Engineer: The binder covers a patch of strands and adjoining loops on a DUF6916 domain-containing protein from Flavisolibacter.

The target is: MEVALQLLTASDFQSQVSKDFSIHFPNEVATAQLVKVVEMPPYANVERKPFSILLQTTQKDHYYQQAIYTIEQPALGSMQIFLVPVECNEAGMQYEAVFS

The starting minibinder is: QLELALEIALNAFKRKEKYYEEMVRELEEELENAESEEEKKRIRKQLQELADYFREWFEEHVAKYFQ

Co-folded model of the target and the binder:
Amino acid sequence: MEVALQLLTASDFQSQVSKDFSIHFPNEVATAQLVKVVEMPPYANVERKPFSILLQTTQKDHYYQQAIYTIEQPALGSMQIFLVPVECNEAGMQYEAVFS
Amino acid sequence: QLELALEIALNAFKRKEKYYEEMVRELEEELENAESEEEKKRIRKQLQELADYFREWFEEHVAKYFQ
């Protein structure tokens, strides 16, 4: 079931911190853990307070470029989210999505 | 490995910087059109918070490569 992204809030994701998300990359379906949700300052003309999420994978010897990927989570459903690789750490590649 | 990690962080920084610049532009336009001192104060606070967010993001994901 596909979810309209503009209806999701930081609170919807906060409930899923430390839980697994499935990310459909071109050559694999990877598991990523939601490690945090960061609310961003509001600005004029926004109906939803902007926020970002950080998704932690175990990808160490490879990563995927920024693009829109299908992401699935049992509580939230199926989402089409633009992910940007932001950090390669000891656990693996970390990706960020911004909901503005 | 370190060079690749830096390249990834700098690409993400470039995207984040464009987002920051766009939001500043929108807030500055709102400030120019503000009708009350209370509204101006709110917008100036939002500009400061946005700057703090961007600095903290940079410190978390980028600054560690420039010791």

Analyst: Binder helix 1 runs from target Tyr63 across Val86 to the Tyr43 loop, while helix 2 meets Pro41, Lys36 and Glu87. All structures and binding effects here are computed, not measured.

Engineer: The first step changes binder Ala9 to Ser and His61 to Arg. Is predicted binding stronger or weaker?

Analyst: Much weaker, so the starting design remains the incumbent. On helix 2, Arg61 gains a salt bridge to target Glu87 and a hydrogen bond to Gln94, but gives up histidine's contact with Leu54. Ser9 loses alanine's faint touch on Val86. Either substitution could be responsible.

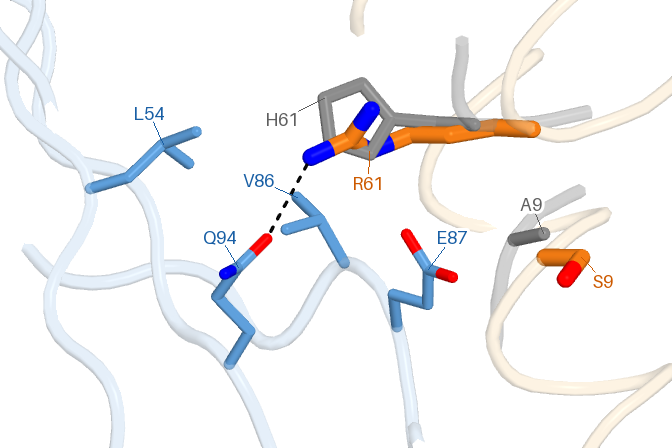
His61 to Arg and Ala9 to Ser near target Leu54, Val86 and Glu87, with old side chains gray, new ones orange and target residues blue. Only one of the repeated predictions is pictured each time, with dashes for its possible hydrogen bonds; the text counts only contacts that most of the models share.

Engineer: After Ala5 to Gly and Glu60 to Gln, does it bind more or less avidly?

Analyst: Apparently neither in the model, so the incumbent stays. Binder position 5 has no steady contact either way. Gln60 replaces the salt bridge to target Lys36 with a hydrogen bond, suggesting that the charge is dispensable.

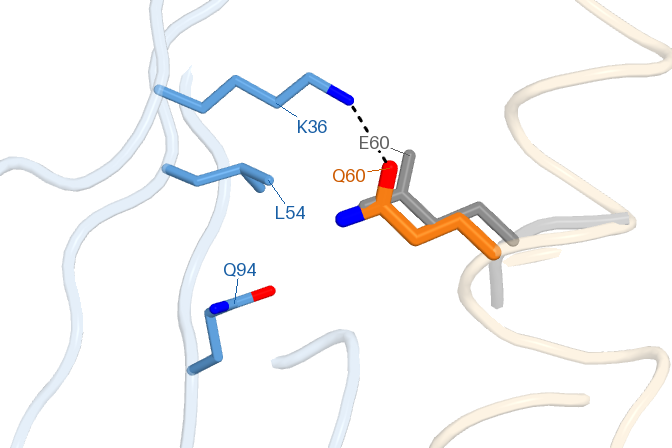
Glu60 to Gln beside target Lys36.

Engineer: Is binding lost with Glu26 to Ile and Tyr53 to Phe?

Analyst: Yes, predicted binding declines, and both are dropped. Ile26 only grazes target Tyr43, where glutamate rested. Phe53 keeps tyrosine's contacts with Val38, Met40 and Pro41, but binder Trp57 and His61 lose their hydrogen bonds to Glu96 and Glu87.

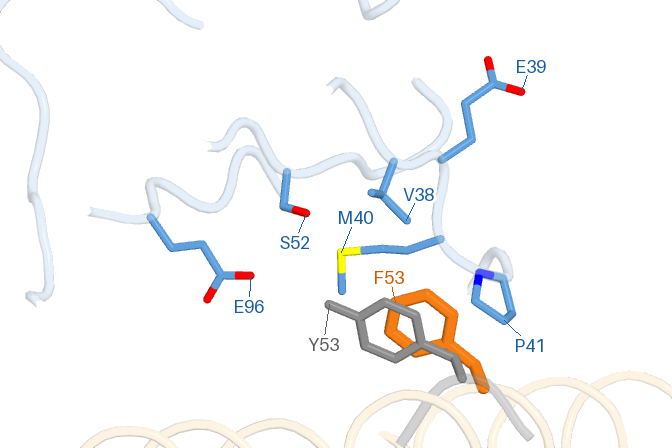
Tyr53 to Phe near target Val38, Met40 and Pro41.

Engineer: Gln46 to Leu with Leu50 to Trp: stronger or weaker?

Analyst: Stronger, by prediction, making this the incumbent. On helix 2, Leu46 trades a hydrogen bond to target Pro42's backbone for nonpolar contact. Leu50 touched just Pro41, whereas Trp50 also reaches Met40 and hydrogen-bonds to the loop backbone. Both plausibly suit this proline-rich surface.

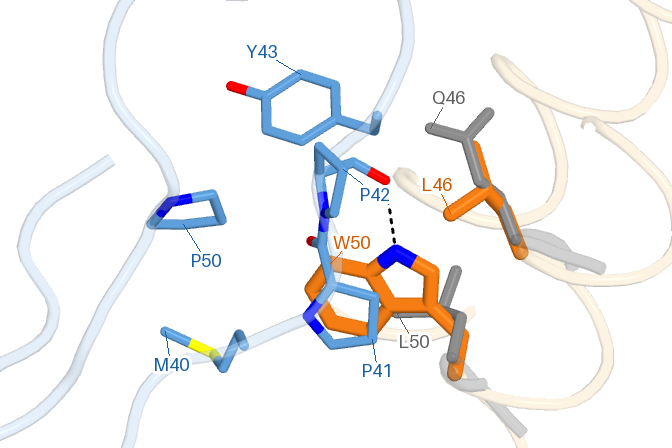
Leu50 to Trp and Gln46 to Leu along target Met40, Pro41 and Pro42.

Engineer: With Glu26 to Ile alone, does it bind more or less avidly?

Analyst: More avidly, the model suggests, and Ile26 joins the incumbent. Both side chains lie against target Tyr43, but a hydrocarbon probably suits the ring better than a carboxylate. That casts suspicion on Phe53 earlier, although the background differs.

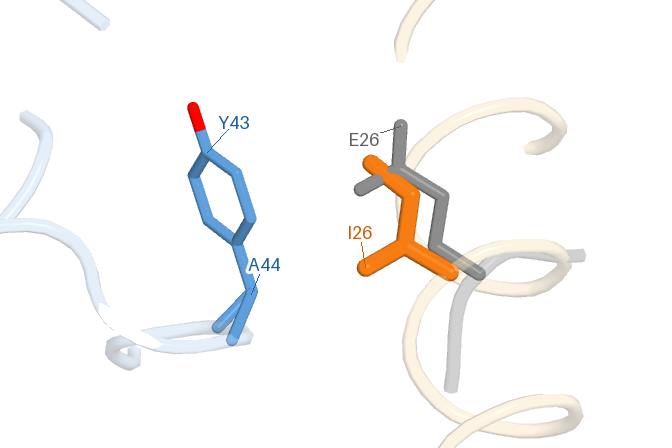
Glu26 to Ile beside target Tyr43 and Ala44.

Engineer: Is binding lost with Ile26 to Leu and His61 to Met?

Analyst: Yes, modelled binding falls, so the incumbent holds. Leu26 still meets target Tyr43, but Met61 keeps neither histidine's Leu54 contact nor its Glu87 hydrogen bond, making it the likelier cause.

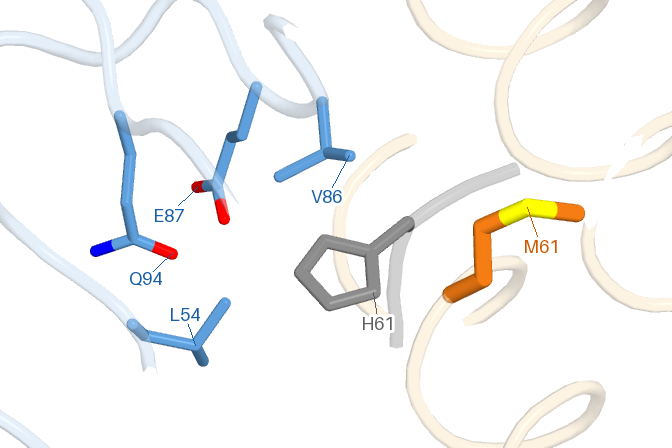
His61 to Met near target Leu54 and Glu87.

Engineer: Which word fits Met23 to Gln, stronger or weaker?

Analyst: Weaker, as predicted, so methionine stays. Gln23 still touches target Tyr43, but its amide may be a poorer partner for the ring. Binder Tyr19 also abandons Val98 and Ser100 for Tyr43.

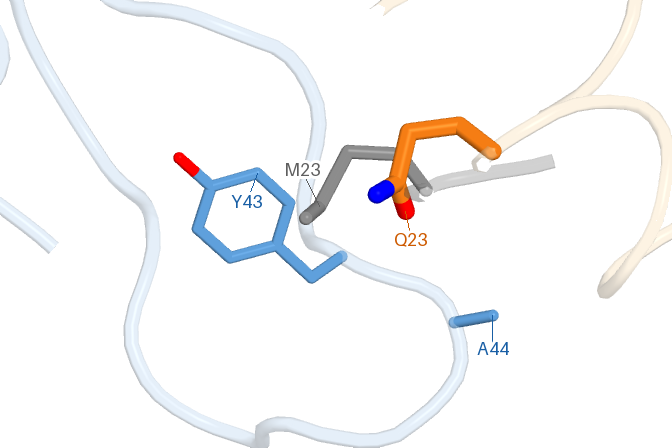
Met23 to Gln beside target Tyr43.

Engineer: Does Ile8 to Val with Tyr19 to Ile make it bind more or less avidly?

Analyst: Predicted binding looks unchanged, as is the incumbent. Val8 keeps isoleucine's contacts with target Tyr63, Pro85, Val86 and Met93, and adds Glu87. Ile19 loses tyrosine's hold on Met40, Val98 and Ser100. New contacts from binder Leu4 and Glu7 may compensate.

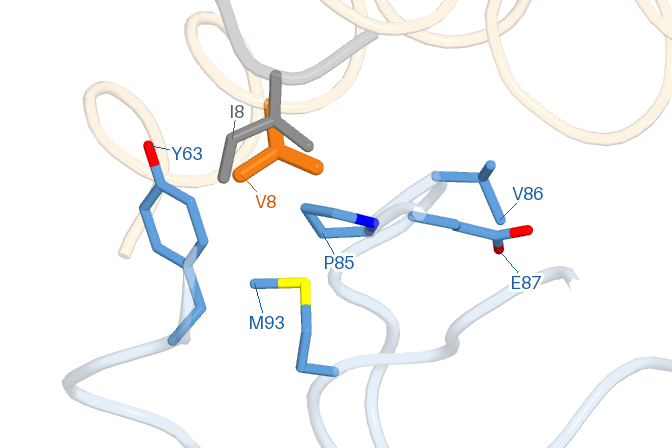
Ile8 to Val among target Tyr63, Pro85, Val86 and Met93.

Engineer: Is binding lost with Ile26 to Phe and Trp57 to Asn?

Analyst: Yes, predicted binding drops sharply, and neither is kept. Phe26 retains target Tyr43 and adds Ala44. Asn57, on helix 2, loses tryptophan's hydrogen bond to Glu96 and has no steady partner. It is probably too short, though it isn't tried alone.

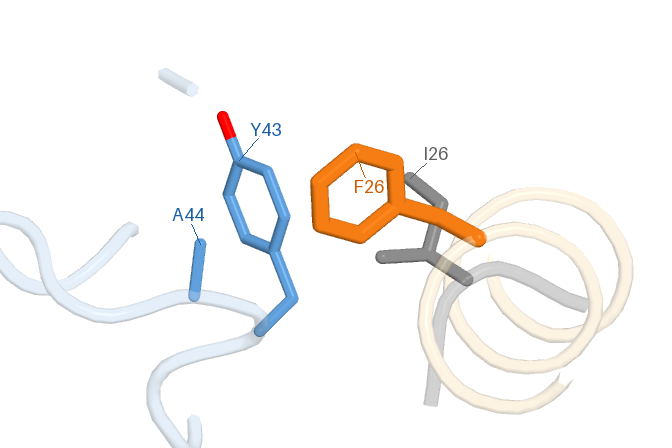
Ile26 to Phe beside target Tyr43 and Ala44.

Engineer: Lys16 to Tyr with Leu46 to Tyr: stronger or weaker?

Analyst: Far weaker in the model, so the incumbent stands. Tyr16 touches target Val84 and Val98, but replaces lysine's salt bridge to Glu96 with a hydrogen bond. Tyr46 meets Pro42 as leucine does. The lost charge pairing may outweigh the added surface.

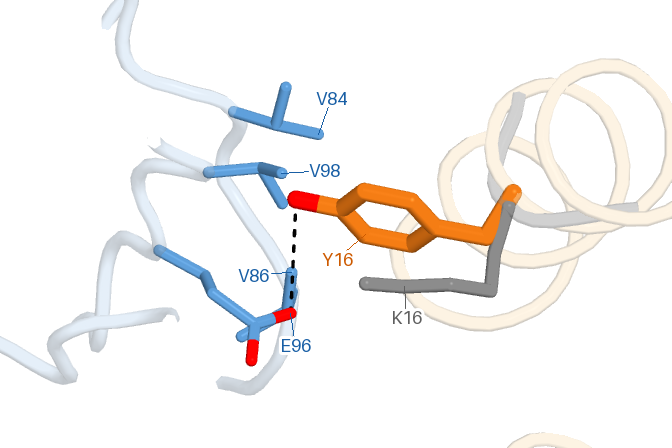
Lys16 to Tyr near target Val84, Glu96 and Val98.

Engineer: After Ala12 to Trp, does it bind more or less avidly?

Analyst: Neither, by prediction, so alanine stays. Trp12 keeps the contact with target Val86, reaches Leu54 and hydrogen-bonds to Glu96. Its helix 1 neighbours Ile8, Asn11 and Arg15 each shed contact, perhaps cancelling the gain.

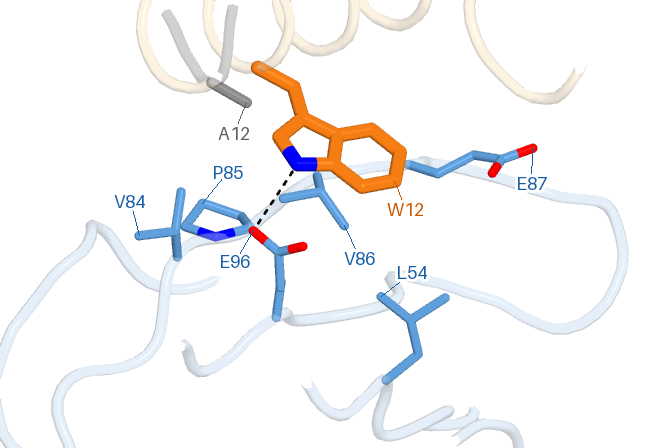
Ala12 to Trp near target Leu54, Val86 and Glu96.

Engineer: Is binding lost with Ile8 to Met and Arg15 to Ala?

Analyst: Yes, computed binding declines, and both are discarded. Met8 leaves target Val86 while gaining Glu87 and Cys88. Ala15 no longer covers Phe82 and Val84, presumably lacking arginine's long aliphatic stem. Either could contribute.

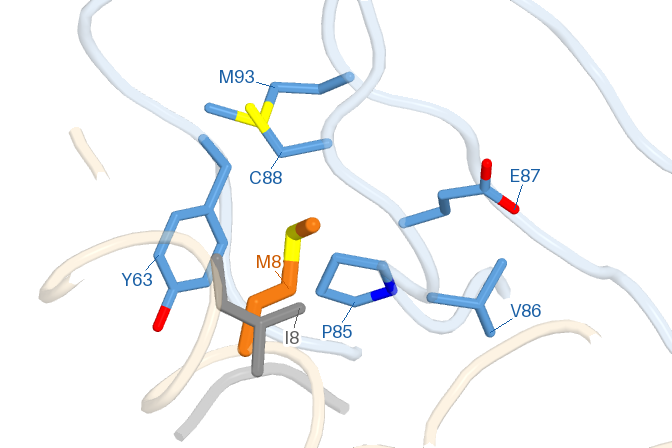
Ile8 to Met near target Val86, Glu87 and Cys88.

Engineer: And Ala12 to Tyr, stronger or weaker?

Analyst: Neither; predicted binding is about equal, and the incumbent remains. Tyr12 keeps target Val86 and hydrogen-bonds to Glu96, while binder Ile8 slips off Tyr63 and Pro85. Bulk again seems to trade one contact for another.

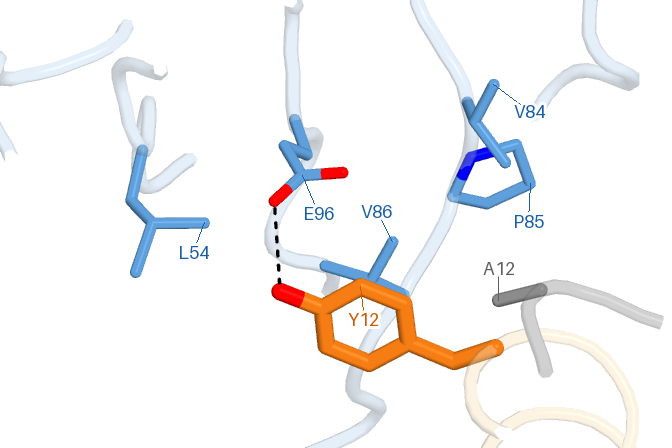
Ala12 to Tyr near target Val86 and Glu96.

Engineer: Does Glu30 to Val make it bind more or less avidly?

Analyst: The prediction barely moves, so glutamate stays. Val30 loses the contact with target Ala44, including a backbone hydrogen bond, while binder Trp50 picks up Tyr43. This edge of helix 1 appears tolerant.

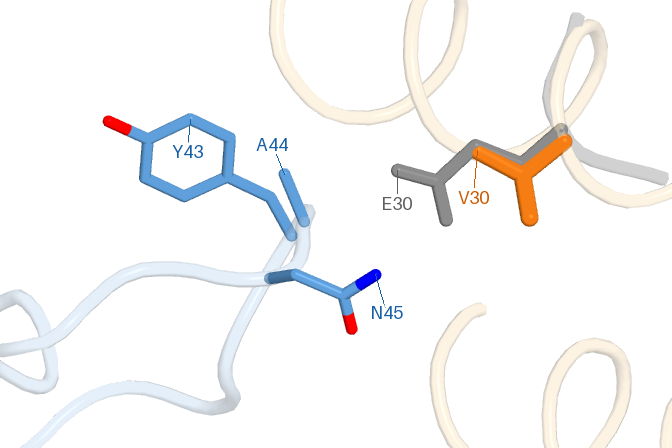
Glu30 to Val near target Ala44.

Engineer: Is binding lost with Trp50 to Ile?

Analyst: Yes, predicted binding falls steeply, so tryptophan stays. Ile50 touches only target Pro41, losing Met40, Pro50 and the hydrogen bond to Pro41's backbone. This single substitution suggests the loop needs the indole's breadth, its NH donor, or both.

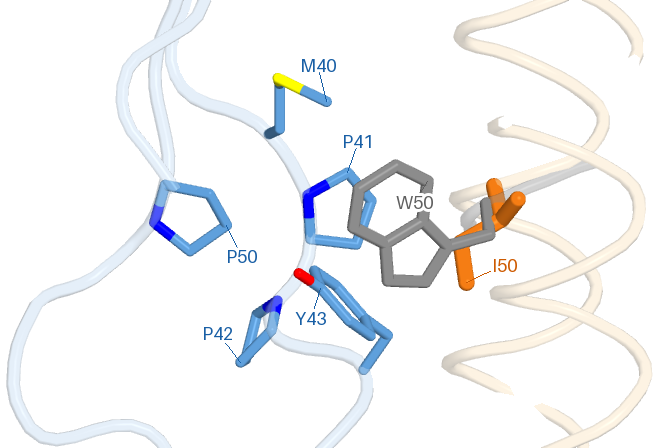
Trp50 to Ile near target Met40, Pro41 and Pro50.

Engineer: Tyr19 to Phe with Tyr53 to Asp: stronger or weaker?

Analyst: Weaker in the model, and neither is adopted. Phe19 keeps target Met40 and Val98 but cannot hydrogen-bond to Ser100. Asp53 merely brushes Val38 and Met40, which tyrosine covers. A short, charged side chain on that nonpolar patch is the likelier problem.

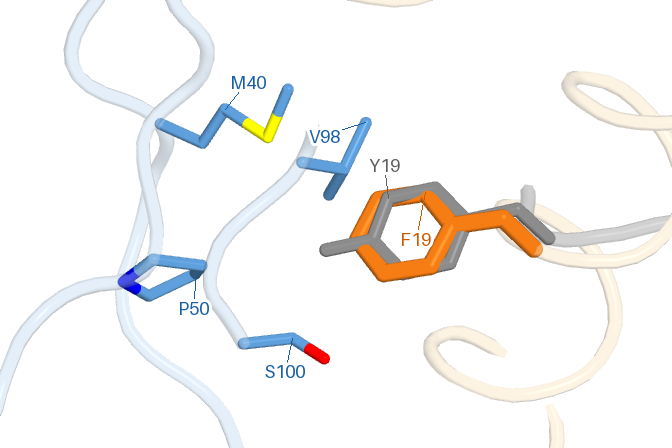
Tyr19 to Phe near target Met40, Val98 and Ser100.

Engineer: After Ala9 to Leu and Glu49 to Ile, does it bind more or less avidly?

Analyst: Far less avidly, by prediction, so the incumbent stays. Leu9 loses alanine's slight contact with target Val86, and Ile49 meets Pro41 as glutamate does. Binder Trp50 loses its backbone hydrogen bond, but the contacts don't clearly explain so large a drop.

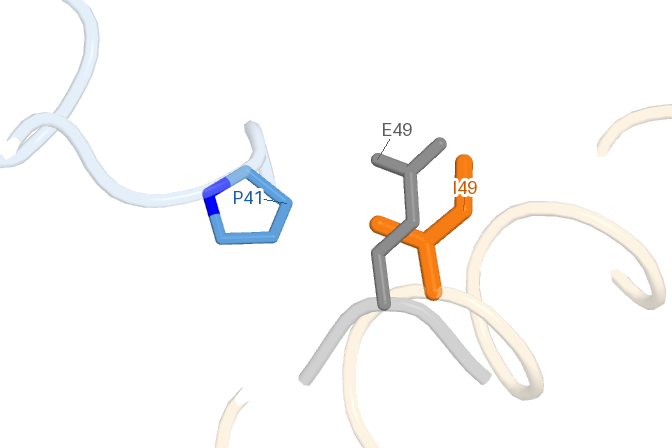
Glu49 to Ile beside target Pro41.

Engineer: Which design is best overall?

Analyst: The one carrying Glu26 to Ile, Gln46 to Leu and Leu50 to Trp. It is predicted to bind far better than the start, with a confidently modelled interface.

Its sequence is: QLELALEIALNAFKRKEKYYEEMVRILEEELENAESEEEKKRIRKLLQEWADYFREWFEEHVAKYFQ

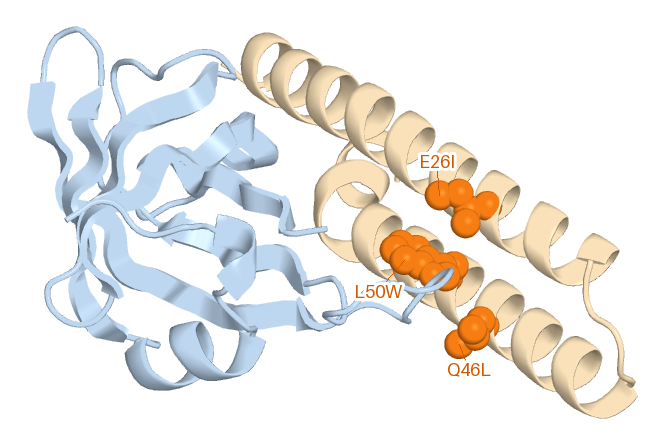
The final complex, with the target pale blue, the binder pale orange and side chains that differ from the start as orange spheres.

Engineer: What does this target want from a binder?

Analyst: The predictions favor nonpolar cover for the target loop from Met40 to Tyr43: binder Trp50, which also hydrogen-bonds to the backbone, Leu46 beside it, and Met23 and Ile26 against Tyr43. They disfavor isoleucine at 50 and glutamine at 23.

On evidence from paired substitutions, they favor keeping Lys16 and Trp57 for target Glu96, His61 for Leu54 and Glu87, Tyr53 over Val38 and Met40, Arg15 over Phe82 and Val84, and a branched aliphatic residue at 8. Both pairs that replace Ala9 fare much worse, so alanine is the cautious choice. Binder positions 5, 12, 30 and 60 tolerate the substitutions tried, but aromatic bulk at 12 brings no predicted gain.